The target is an Hpt domain-containing protein from Desulfobacterales. The binding site lies mostly on its helices, with a small contribution from a loop.

Target sequence: MPMNLSNMAEKLGLDVKECEEILNLFIDTTVSDLDTLGRGIQDEDASLVVQSSHSIKGASANLGFQEISSAARGIEMKARQGILAGAREAADVIRHQLESLKEVRNP

The binder is a nanobody, numbered sequentially along its chain rather than by an antibody scheme.

Starting sequence: EVQLVESGGGVVQPGGSLRLSCVASRITVSDNVMAWYRQTPGNQRDWLATILSNGATVYADSVKGRFTVSRDNAKNTVYLQMNSLRPEDTALYYCRDIFGNYWGQGTLVTVSS

Structure prediction before any mutation:
């Protein structure tokens, strides 16, 4: 994700202010979904992990954040089979990618 | 092939309310990032509000607190609830599938006394 907000807006076909607001919303809601996912892992609640990872996958795919979307998809696929092994590590990858997006806001 | 059809525009007095509808075909609104824009003659389109696939919403400062974007997934429809309307809200209002880059034809809102 090494780009500034202006370049991201151009890539996404948005004006800069629209892009900033959408990016902020995505970051905030993805942090919330990651917290829910973490709770699902702790409680061994595969359904909650499916729901939260599915939400992250969909929103990130729409915005073109493929690394986030791929990690979320992997969590979702395993969780649908009742498998939560590796989910915390994959969620940490997503959280790290979100820090890169925060840098796009504040270059 | 993808069509977005806006409706619900009309003439309303200042302080009034309108609800705009955007009915989509060939896409599912809950799988996409949908947004509302408006345009006055001689000006560029202004972004108003966006609803993400996960249901989260964000608004331009000019309409925050007065406008609400929502959707009805069963009807494949996105709404824009406009309250406390002002003459400067007079515009042609458009629905957009942002990343598919599909636009509707627009619905006219006129706010006048």
């Amino acid at each position: 994700m090494p780009m500034n907000l202006s370049n991201m807006a151009e890539k996404l076909g948005l004006d800069v202010k629209e892009c900033e607001e959408i990016l902020n919303l995505f970051i905030d809601t993805t942090v919330s979904d990651l917290d829910t996912l973490g709770r699902g892992i702790q409680d061994e609640d595969a359904s909650l992990v499916v729901q939260s990872s599915h939400s992250i996958k969909g929103a990130s795919a729409n915005l073109g954040f493929q690394e986030i979307s791929s990690a979320a998809r992997g969590i979702e696929m395993k969780a649908r089979q009742g498998i939560l092994a590796g989910a915390r590590e994959a969620a940490d990858v997503i959280r790290h990618q979100l820090e890169s997006l925060k840098e796009v806001r504040n270059p | 092939e993808v069509q977005l059809v806006e409706s619900g525009g009309g003439v309303v007095q200042p302080g009034g309310s309108l609800r705009l509808s955007c009915v989509a075909s060939r896409i599912t609104v809950s799988d996409n990032v949908m947004a509302w824009y408006r345009q006055t003659p001689g000006n560029q389109r202004d972004w108003l509000a966006t609803i993400l696939s996960n249901g989260a919403t964000v608004y331009a400062d000019s309409v925050k607190g007065r406008f609400t974007v929502s959707r009805d997934n069963a009807k494949n429809t996105v709404y824009l609830q406009m309250n406390s309307l002002r003459p400067e809200d007079t515009a042609l209002y458009y629905c957009r599938d942002i990343f598919g880059n599909y636009w509707g034809q627009g619905t006219l809102v006129t706010v006048s006394s």

On the target, the site includes acidic Glu18 and Glu21, hydrophobic Leu12, Leu14, Ile22, Leu25 and Phe26, and polar Thr29 and Asn62. The nanobody meets it with all three CDR loops and with framework residues Tyr37 and Trp47. Every replacement is made in the nanobody, and each mutant is built from and compared with the current lead, the best design so far. All structures and binding changes here are computed, not measured.

## Mutant 1: V33A and A56G

Is the mutant with V33A and A56G predicted to outperform the starting design?

Prediction: Yes, by a wide margin, and it becomes the current lead.

In CDR1, Val33 packs against the target's Asn62, whereas Ala33 hydrogen-bonds to it through the backbone. In CDR2, Ala56 rests on the target's Leu25, while Gly56 only grazes Leu25 and Thr29. The binder's Ile98 also loses its packing on the target's Leu14. Smaller side chains may let the loops settle more comfortably, but neither replacement can be credited alone.

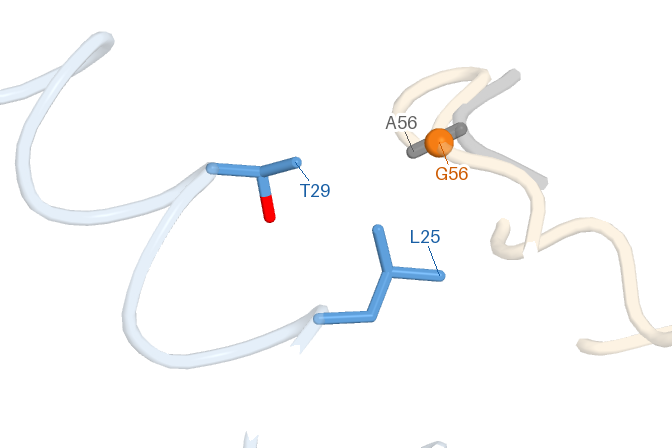
A56G beside the target's Leu25 and Thr29, with the old side chain in gray, the new residue in orange and target residues in blue. Only one of the repeated predictions is pictured each time, with dashes for its possible hydrogen bonds; the discussion ignores those that don't recur across predictions.

## Mutant 2: N32R and V58T

Is the mutant with N32R and V58T expected to bind more strongly?

Prediction: Yes, it appears to bind more strongly, and both replacements are kept.

CDR1 position 32 only brushes the target's Asn62, whether it holds Asn or Arg. In CDR2, Thr58 retains valine's packing on the target's Glu21 and Leu25 and adds a hydrogen bond to Glu21. Threonine offers a hydroxyl in a valine-like shape, a plausible but unisolated source of the gain.

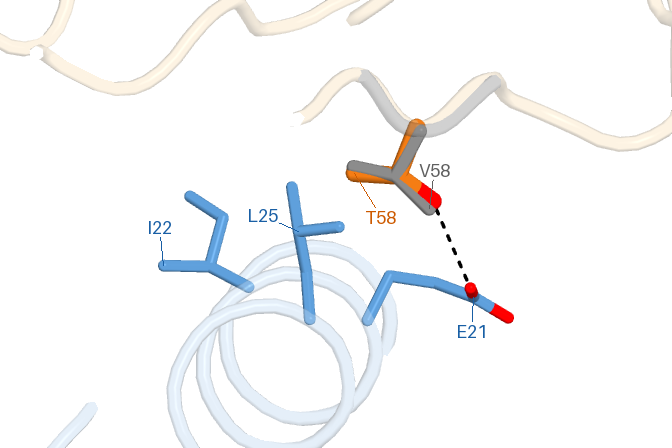
V58T with the target's Glu21, Ile22 and Leu25.

## Mutant 3: R32N and G56R

What do R32N and G56R do to predicted affinity?

Prediction: They lower it sharply, and the current lead stays.

The mutant has no reliable pose, so its contacts cannot be read. Asn32 is already tolerated in earlier designs, which casts suspicion on Arg56. A long, charged side chain may not fit where glycine skims the target's Leu25 and Thr29.

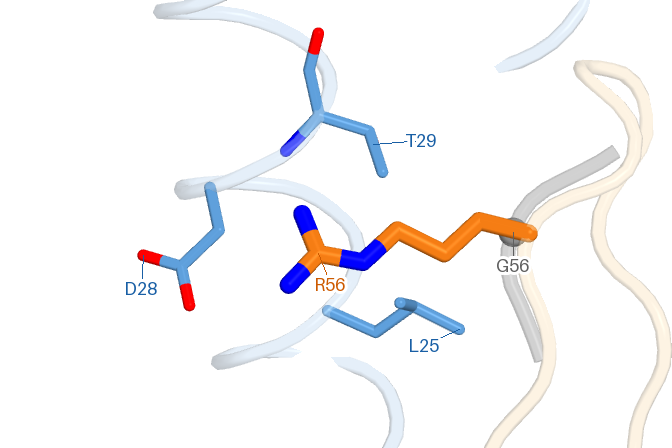
G56R laid onto the earlier design's pose, near the target's Leu25, Asp28 and Thr29.

## Mutant 4: T50H and T57F

Do T50H and T57F do anything to modelled binding?

Prediction: Yes, they weaken it, and neither is kept.

In CDR2, Thr50 packs on the target's Ile22. His50 keeps that contact and both packs against and hydrogen-bonds to Glu18, while the binder's Leu52 also reaches Ile22. Phe57, like Thr57, hardly meets the target's Leu25. The added contacts do not explain the decline.

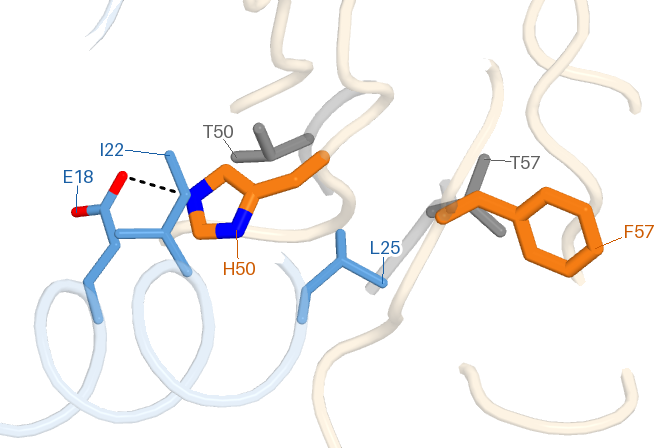
T50H and T57F with the target's Glu18, Ile22 and Leu25.

## Mutant 5: S53Q and T57R

Is the mutant with S53Q and T57R predicted to outperform the current lead?

Prediction: No, it falls far short and is set aside.

Ser53 in CDR2 hydrogen-bonds to the backbone of the target's Ala59. Gln53 bonds to the Gly58 backbone instead and packs on Gly58 and Asn62. Position 57 remains at the fringe of the target's Leu25. A short side chain may suit this close approach to the helix, though Arg57 could share the blame.

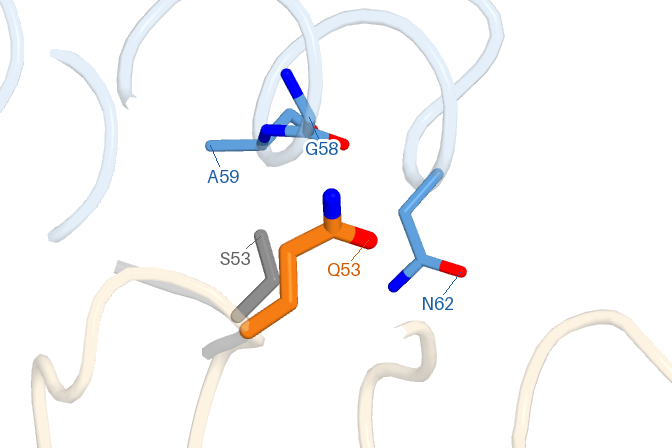
S53Q with the target's Gly58, Ala59 and Asn62.

## Mutant 6: L52P

Is the L52P mutant expected to bind more strongly?

Prediction: No, it appears to bind much more weakly, so Leu52 stays.

Leu52 lies against the target's Leu25 and Phe26, and with proline no convincing pose emerges. Proline has less hydrophobic reach and restricts the backbone, so it probably costs this packing, distorts CDR2, or both.

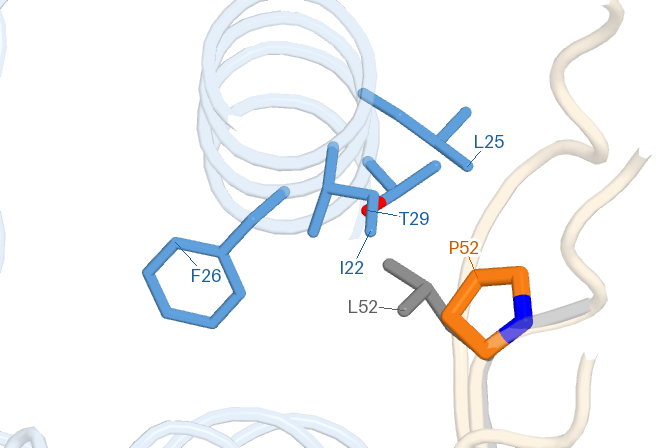
L52P laid onto the earlier design's pose, facing the target's Ile22, Leu25, Phe26 and Thr29.

## Mutant 7: T50Y and N54K

What do T50Y and N54K do to computed affinity?

Prediction: They lower it greatly, and both are dropped.

In the current lead, Thr50 touches the target's Ile22, and Asn54 in CDR2 packs on and hydrogen-bonds to Thr29. The mutant cannot be placed with confidence. Both new side chains are larger, and either could crowd the interface.

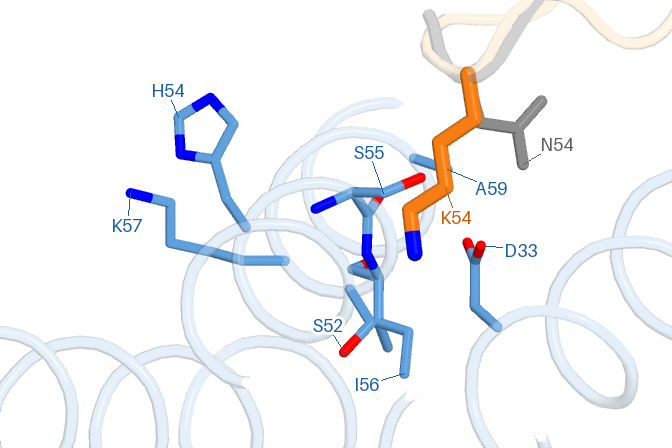
N54K laid onto the earlier design's pose, near the target's Asp33, Ser55 and Ala59.

## Mutant 8: S53K and N54S

Do S53K and N54S change predicted binding?

Prediction: Yes, they weaken it severely, and the current lead stands.

The original pair hydrogen-bonds to the target's Ala59 backbone and Thr29, and the mutant yields no trustworthy pose. Lysine may be too long for the first site and serine too short for the second, but the effects cannot be separated.

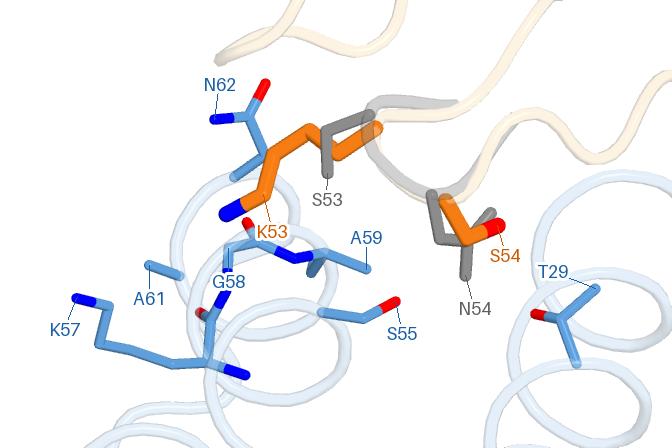
N54S and S53K laid onto the earlier design's pose, near the target's Thr29, Gly58, Ala59 and Asn62.

## Mutant 9: F99P

Is the F99P mutant predicted to outperform the current lead?

Prediction: Yes, it outperforms it and takes its place.

Phe99 in CDR3 packs on the target's Asn62 and Leu63, while Pro99 keeps only Asn62. Elsewhere, the binder's Ala33 gains packing on Asn62, its Ile98 regains the target's Leu14, and its Arg96 adds a hydrogen bond to the Leu12 backbone. A compact, rigid residue may shape CDR3 so that its neighbours fit better.

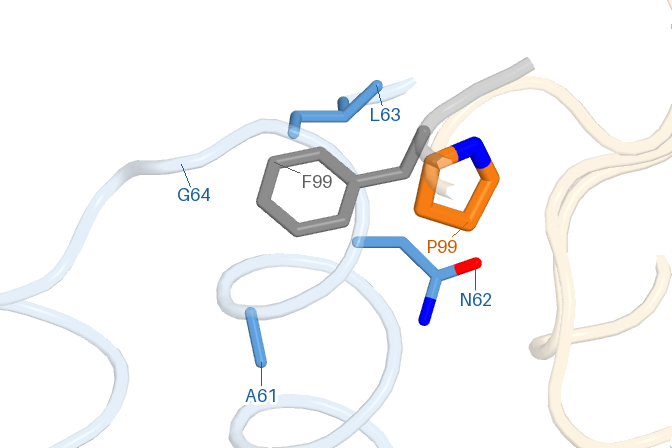
F99P with the target's Ala61, Asn62, Leu63 and Gly64.

## Mutant 10: N54D

Is the N54D mutant expected to bind more strongly?

Prediction: No, it appears far weaker, so Asn54 stays.

Asn54 packs on and hydrogen-bonds to the target's Thr29, and with aspartate the pose becomes uncertain. The two are nearly the same size, which points to chemistry. Aspartate lacks the amide's hydrogen-bond donor and may be repelled by the target's nearby Asp33.

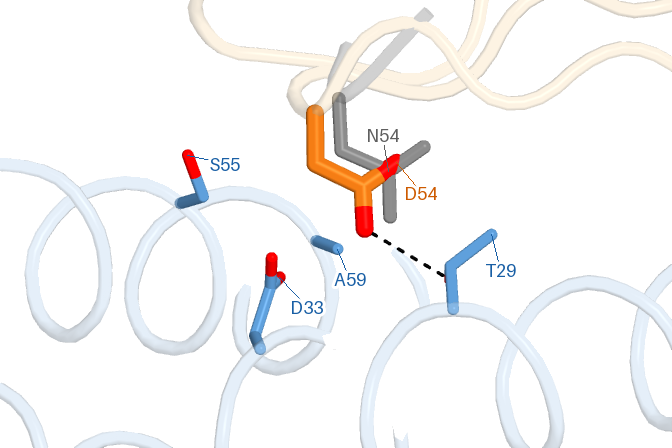
N54D with the target's Thr29, Asp33, Ser55 and Ala59.

## Mutant 11: T58Y and P99H

What do T58Y and P99H do to predicted affinity?

Prediction: They lower it steeply, and neither is carried forward.

Thr58 bonds to the target's Glu21 and packs on Glu21 and Leu25, while Pro99 rests on Asn62. With rings larger than either original side chain, no dependable pose is found. Tyrosine's hydroxyl may lie too far out to replace threonine's, and histidine may loosen CDR3.

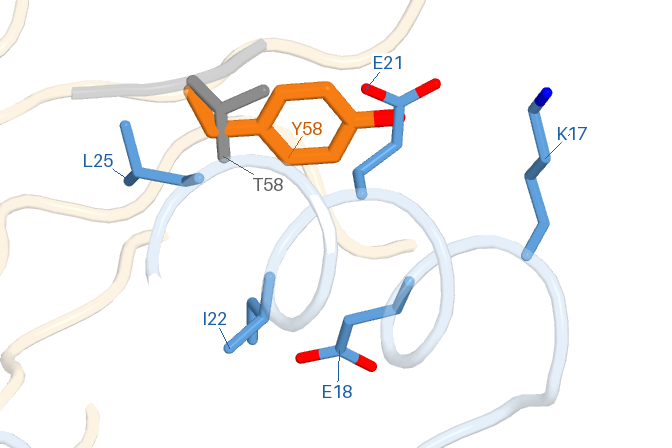
T58Y laid onto the earlier design's pose, near the target's Glu18, Glu21 and Leu25.

## Mutant 12: D31N and R96S

Do D31N and R96S affect modelled binding?

Prediction: Yes, they weaken it, and both are discarded.

Asp31 in CDR1 makes a backbone hydrogen bond to the target's Asn62, which Asn31 merely grazes. Arg96 bonds to the backbone of the target's Leu12 and Gly13, while Ser96 makes no stable contact, probably for lack of reach. The binder's Pro99 trades Asn62 for Leu12, its Ala33 stops packing on Asn62, and its Asn54 stops packing on Thr29. Either replacement could drive this loosening.

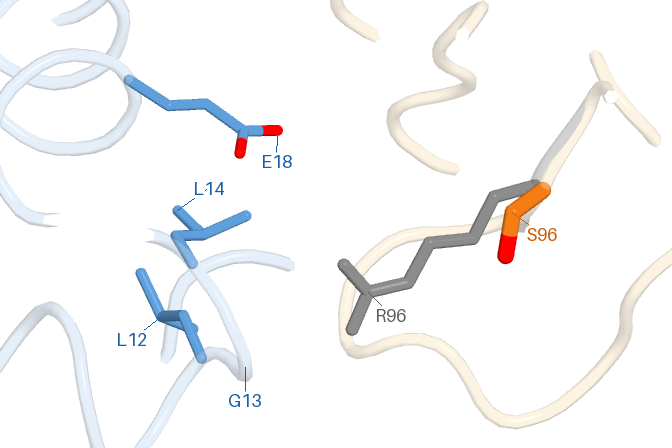
R96S with the target's Leu12, Gly13, Leu14 and Glu18.

## Mutant 13: R32I and L52M

Is the mutant with R32I and L52M predicted to outperform the current lead?

Prediction: No, they perform about alike, and the current lead is retained.

Ile32 has as little contact with the target's Asn62 as Arg32 does. Met52 covers the target's Leu25 and Phe26 just as leucine does, suggesting that this patch accepts another flexible hydrophobic side chain of similar size.

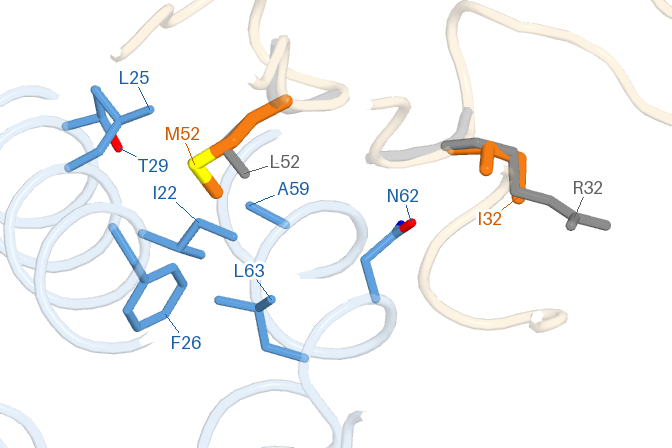
L52M and R32I with target residues including Leu25, Phe26 and Asn62.

## Mutant 14: N54S and P99F

Is the mutant with N54S and P99F expected to bind more strongly?

Prediction: No, it appears much weaker and is not kept.

The replacements alter residues touching the target's Thr29 and Asn62, and the resulting pose is unreliable. Restoring Phe99 presumably gives back proline's gain, but earlier leads dock with phenylalanine there. Ser54, possibly too short to hold Thr29, is therefore the likelier cause of the collapse.

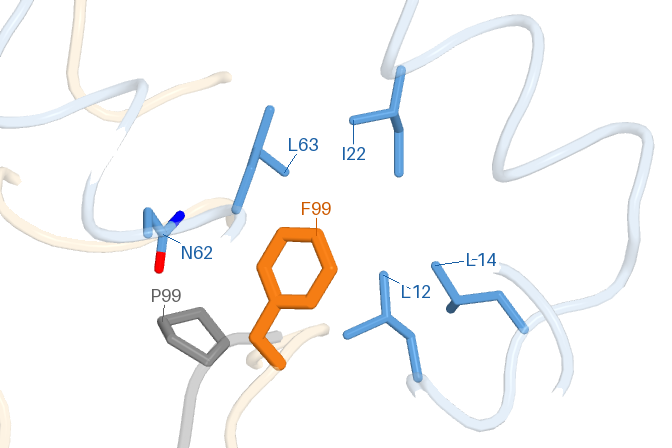
P99F with the target's Leu12, Leu14, Ile22, Asn62 and Leu63.

## Mutant 15: R32V and R96H

What do R32V and R96H do to computed affinity?

Prediction: They lower it substantially, leaving the current lead in place.

Val32 remains peripheral to the target's Asn62. His96 loses arginine's bonds to the target's Leu12 and Gly13 backbone and finds no steady substitute. The pose shifts, and the binder's Tyr37 stops packing on the target's Glu18. Since position 32 tolerates varied residues, the loss of arginine's long hydrogen-bonding arm at 96 probably matters more.

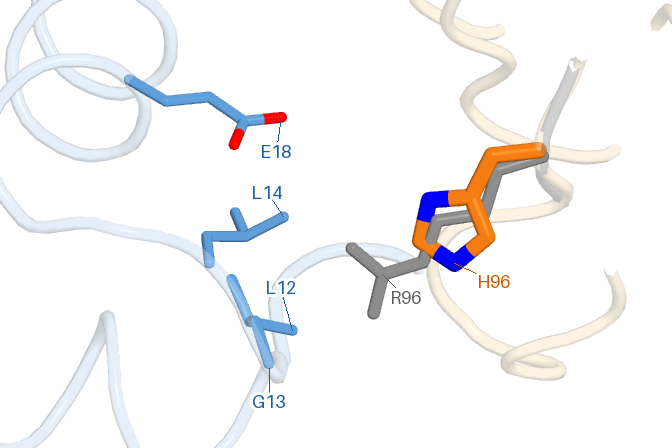
R96H with the target's Leu12, Gly13, Leu14 and Glu18.

## Mutant 16: S53Y and R96H

Do S53Y and R96H alter predicted binding?

Prediction: Yes, they weaken it drastically, and both are dropped.

Ser53 and Arg96 both bond to the target's backbone, at Ala59 and at Leu12 and Gly13 respectively. Without them, no credible pose remains. Histidine probably falls short again, and tyrosine may crowd the helix.

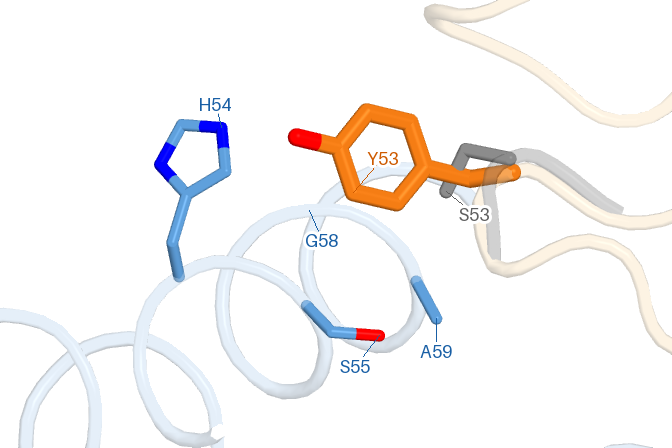
S53Y laid onto the earlier design's pose, near the target's His54, Ser55, Gly58 and Ala59.

## Mutant 17: T50Y and S53M

Is the mutant with T50Y and S53M predicted to outperform the current lead?

Prediction: No, it underperforms, and neither replacement is kept.

Tyr50 extends threonine's contact with the target's Ile22 to Glu18 and Glu21, and bonds to the Glu18 backbone. Met53 packs on the target's Gly58 but gives up the Ala59 bond. The binder's Leu52 gains Ile22, but its Thr58 loses both contacts with Glu21 and its Ile98 loses Leu14. The added bulk seems to displace useful interactions.

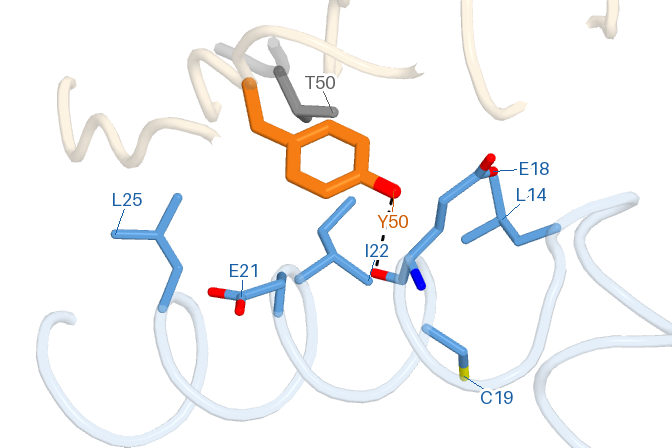
T50Y with the target's Glu18, Glu21, Ile22 and Leu25.

## What the predictions favor

The best design overall is mutant 9, carrying N32R, V33A, A56G, V58T and F99P. It is predicted to bind far better than the starting design, with a confidently modelled interface.

Final sequence: EVQLVESGGGVVQPGGSLRLSCVASRITVSDRAMAWYRQTPGNQRDWLATILSNGGTTYADSVKGRFTVSRDNAKNTVYLQMNSLRPEDTALYYCRDIPGNYWGQGTLVTVSS

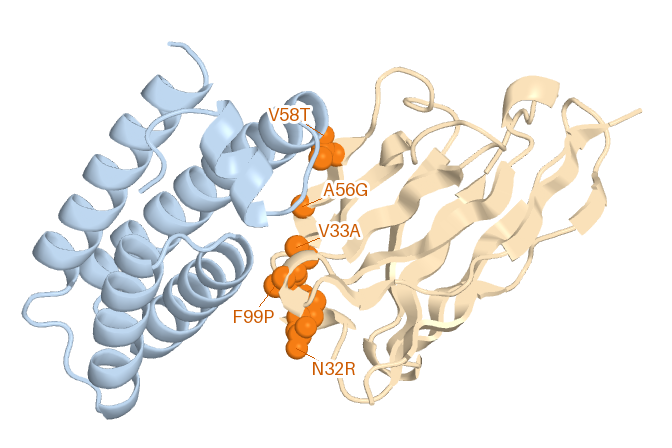
The final complex, with the target in pale blue, the binder in pale orange and side chains that differ from the start as orange spheres.

The predictions favor a hydrophobic centre surrounded by well-placed hydrogen bonds. Leucine or methionine at binder position 52 covers the target's Leu25 and Phe26, with compact Thr50 on Ile22. Around them, the binder's Ser53 bonds to the Ala59 backbone, Asn54 to Thr29, Thr58 to Glu21, and long Arg96 to the Leu12 and Gly13 backbone.

The target's Asn62 is met by the backbone of the binder's Asp31 and Ala33 and by Pro99, while Ile98 covers the target's Leu14. Framework Tyr37 and Trp47 hold the target's Glu18 and Glu21, although framework Asp61 leaves a like charge near Glu21. Glycine appears to suit binder position 56, and position 32 seems permissive.

The clearest things to avoid are proline at 52 and aspartate at 54, each tested alone. Paired replacements also argue against other changes to Asn54, shorter residues at 96, and bulk at 50, 53, 56 or 58. On this target, extra contacts alone do not make a better predicted binder.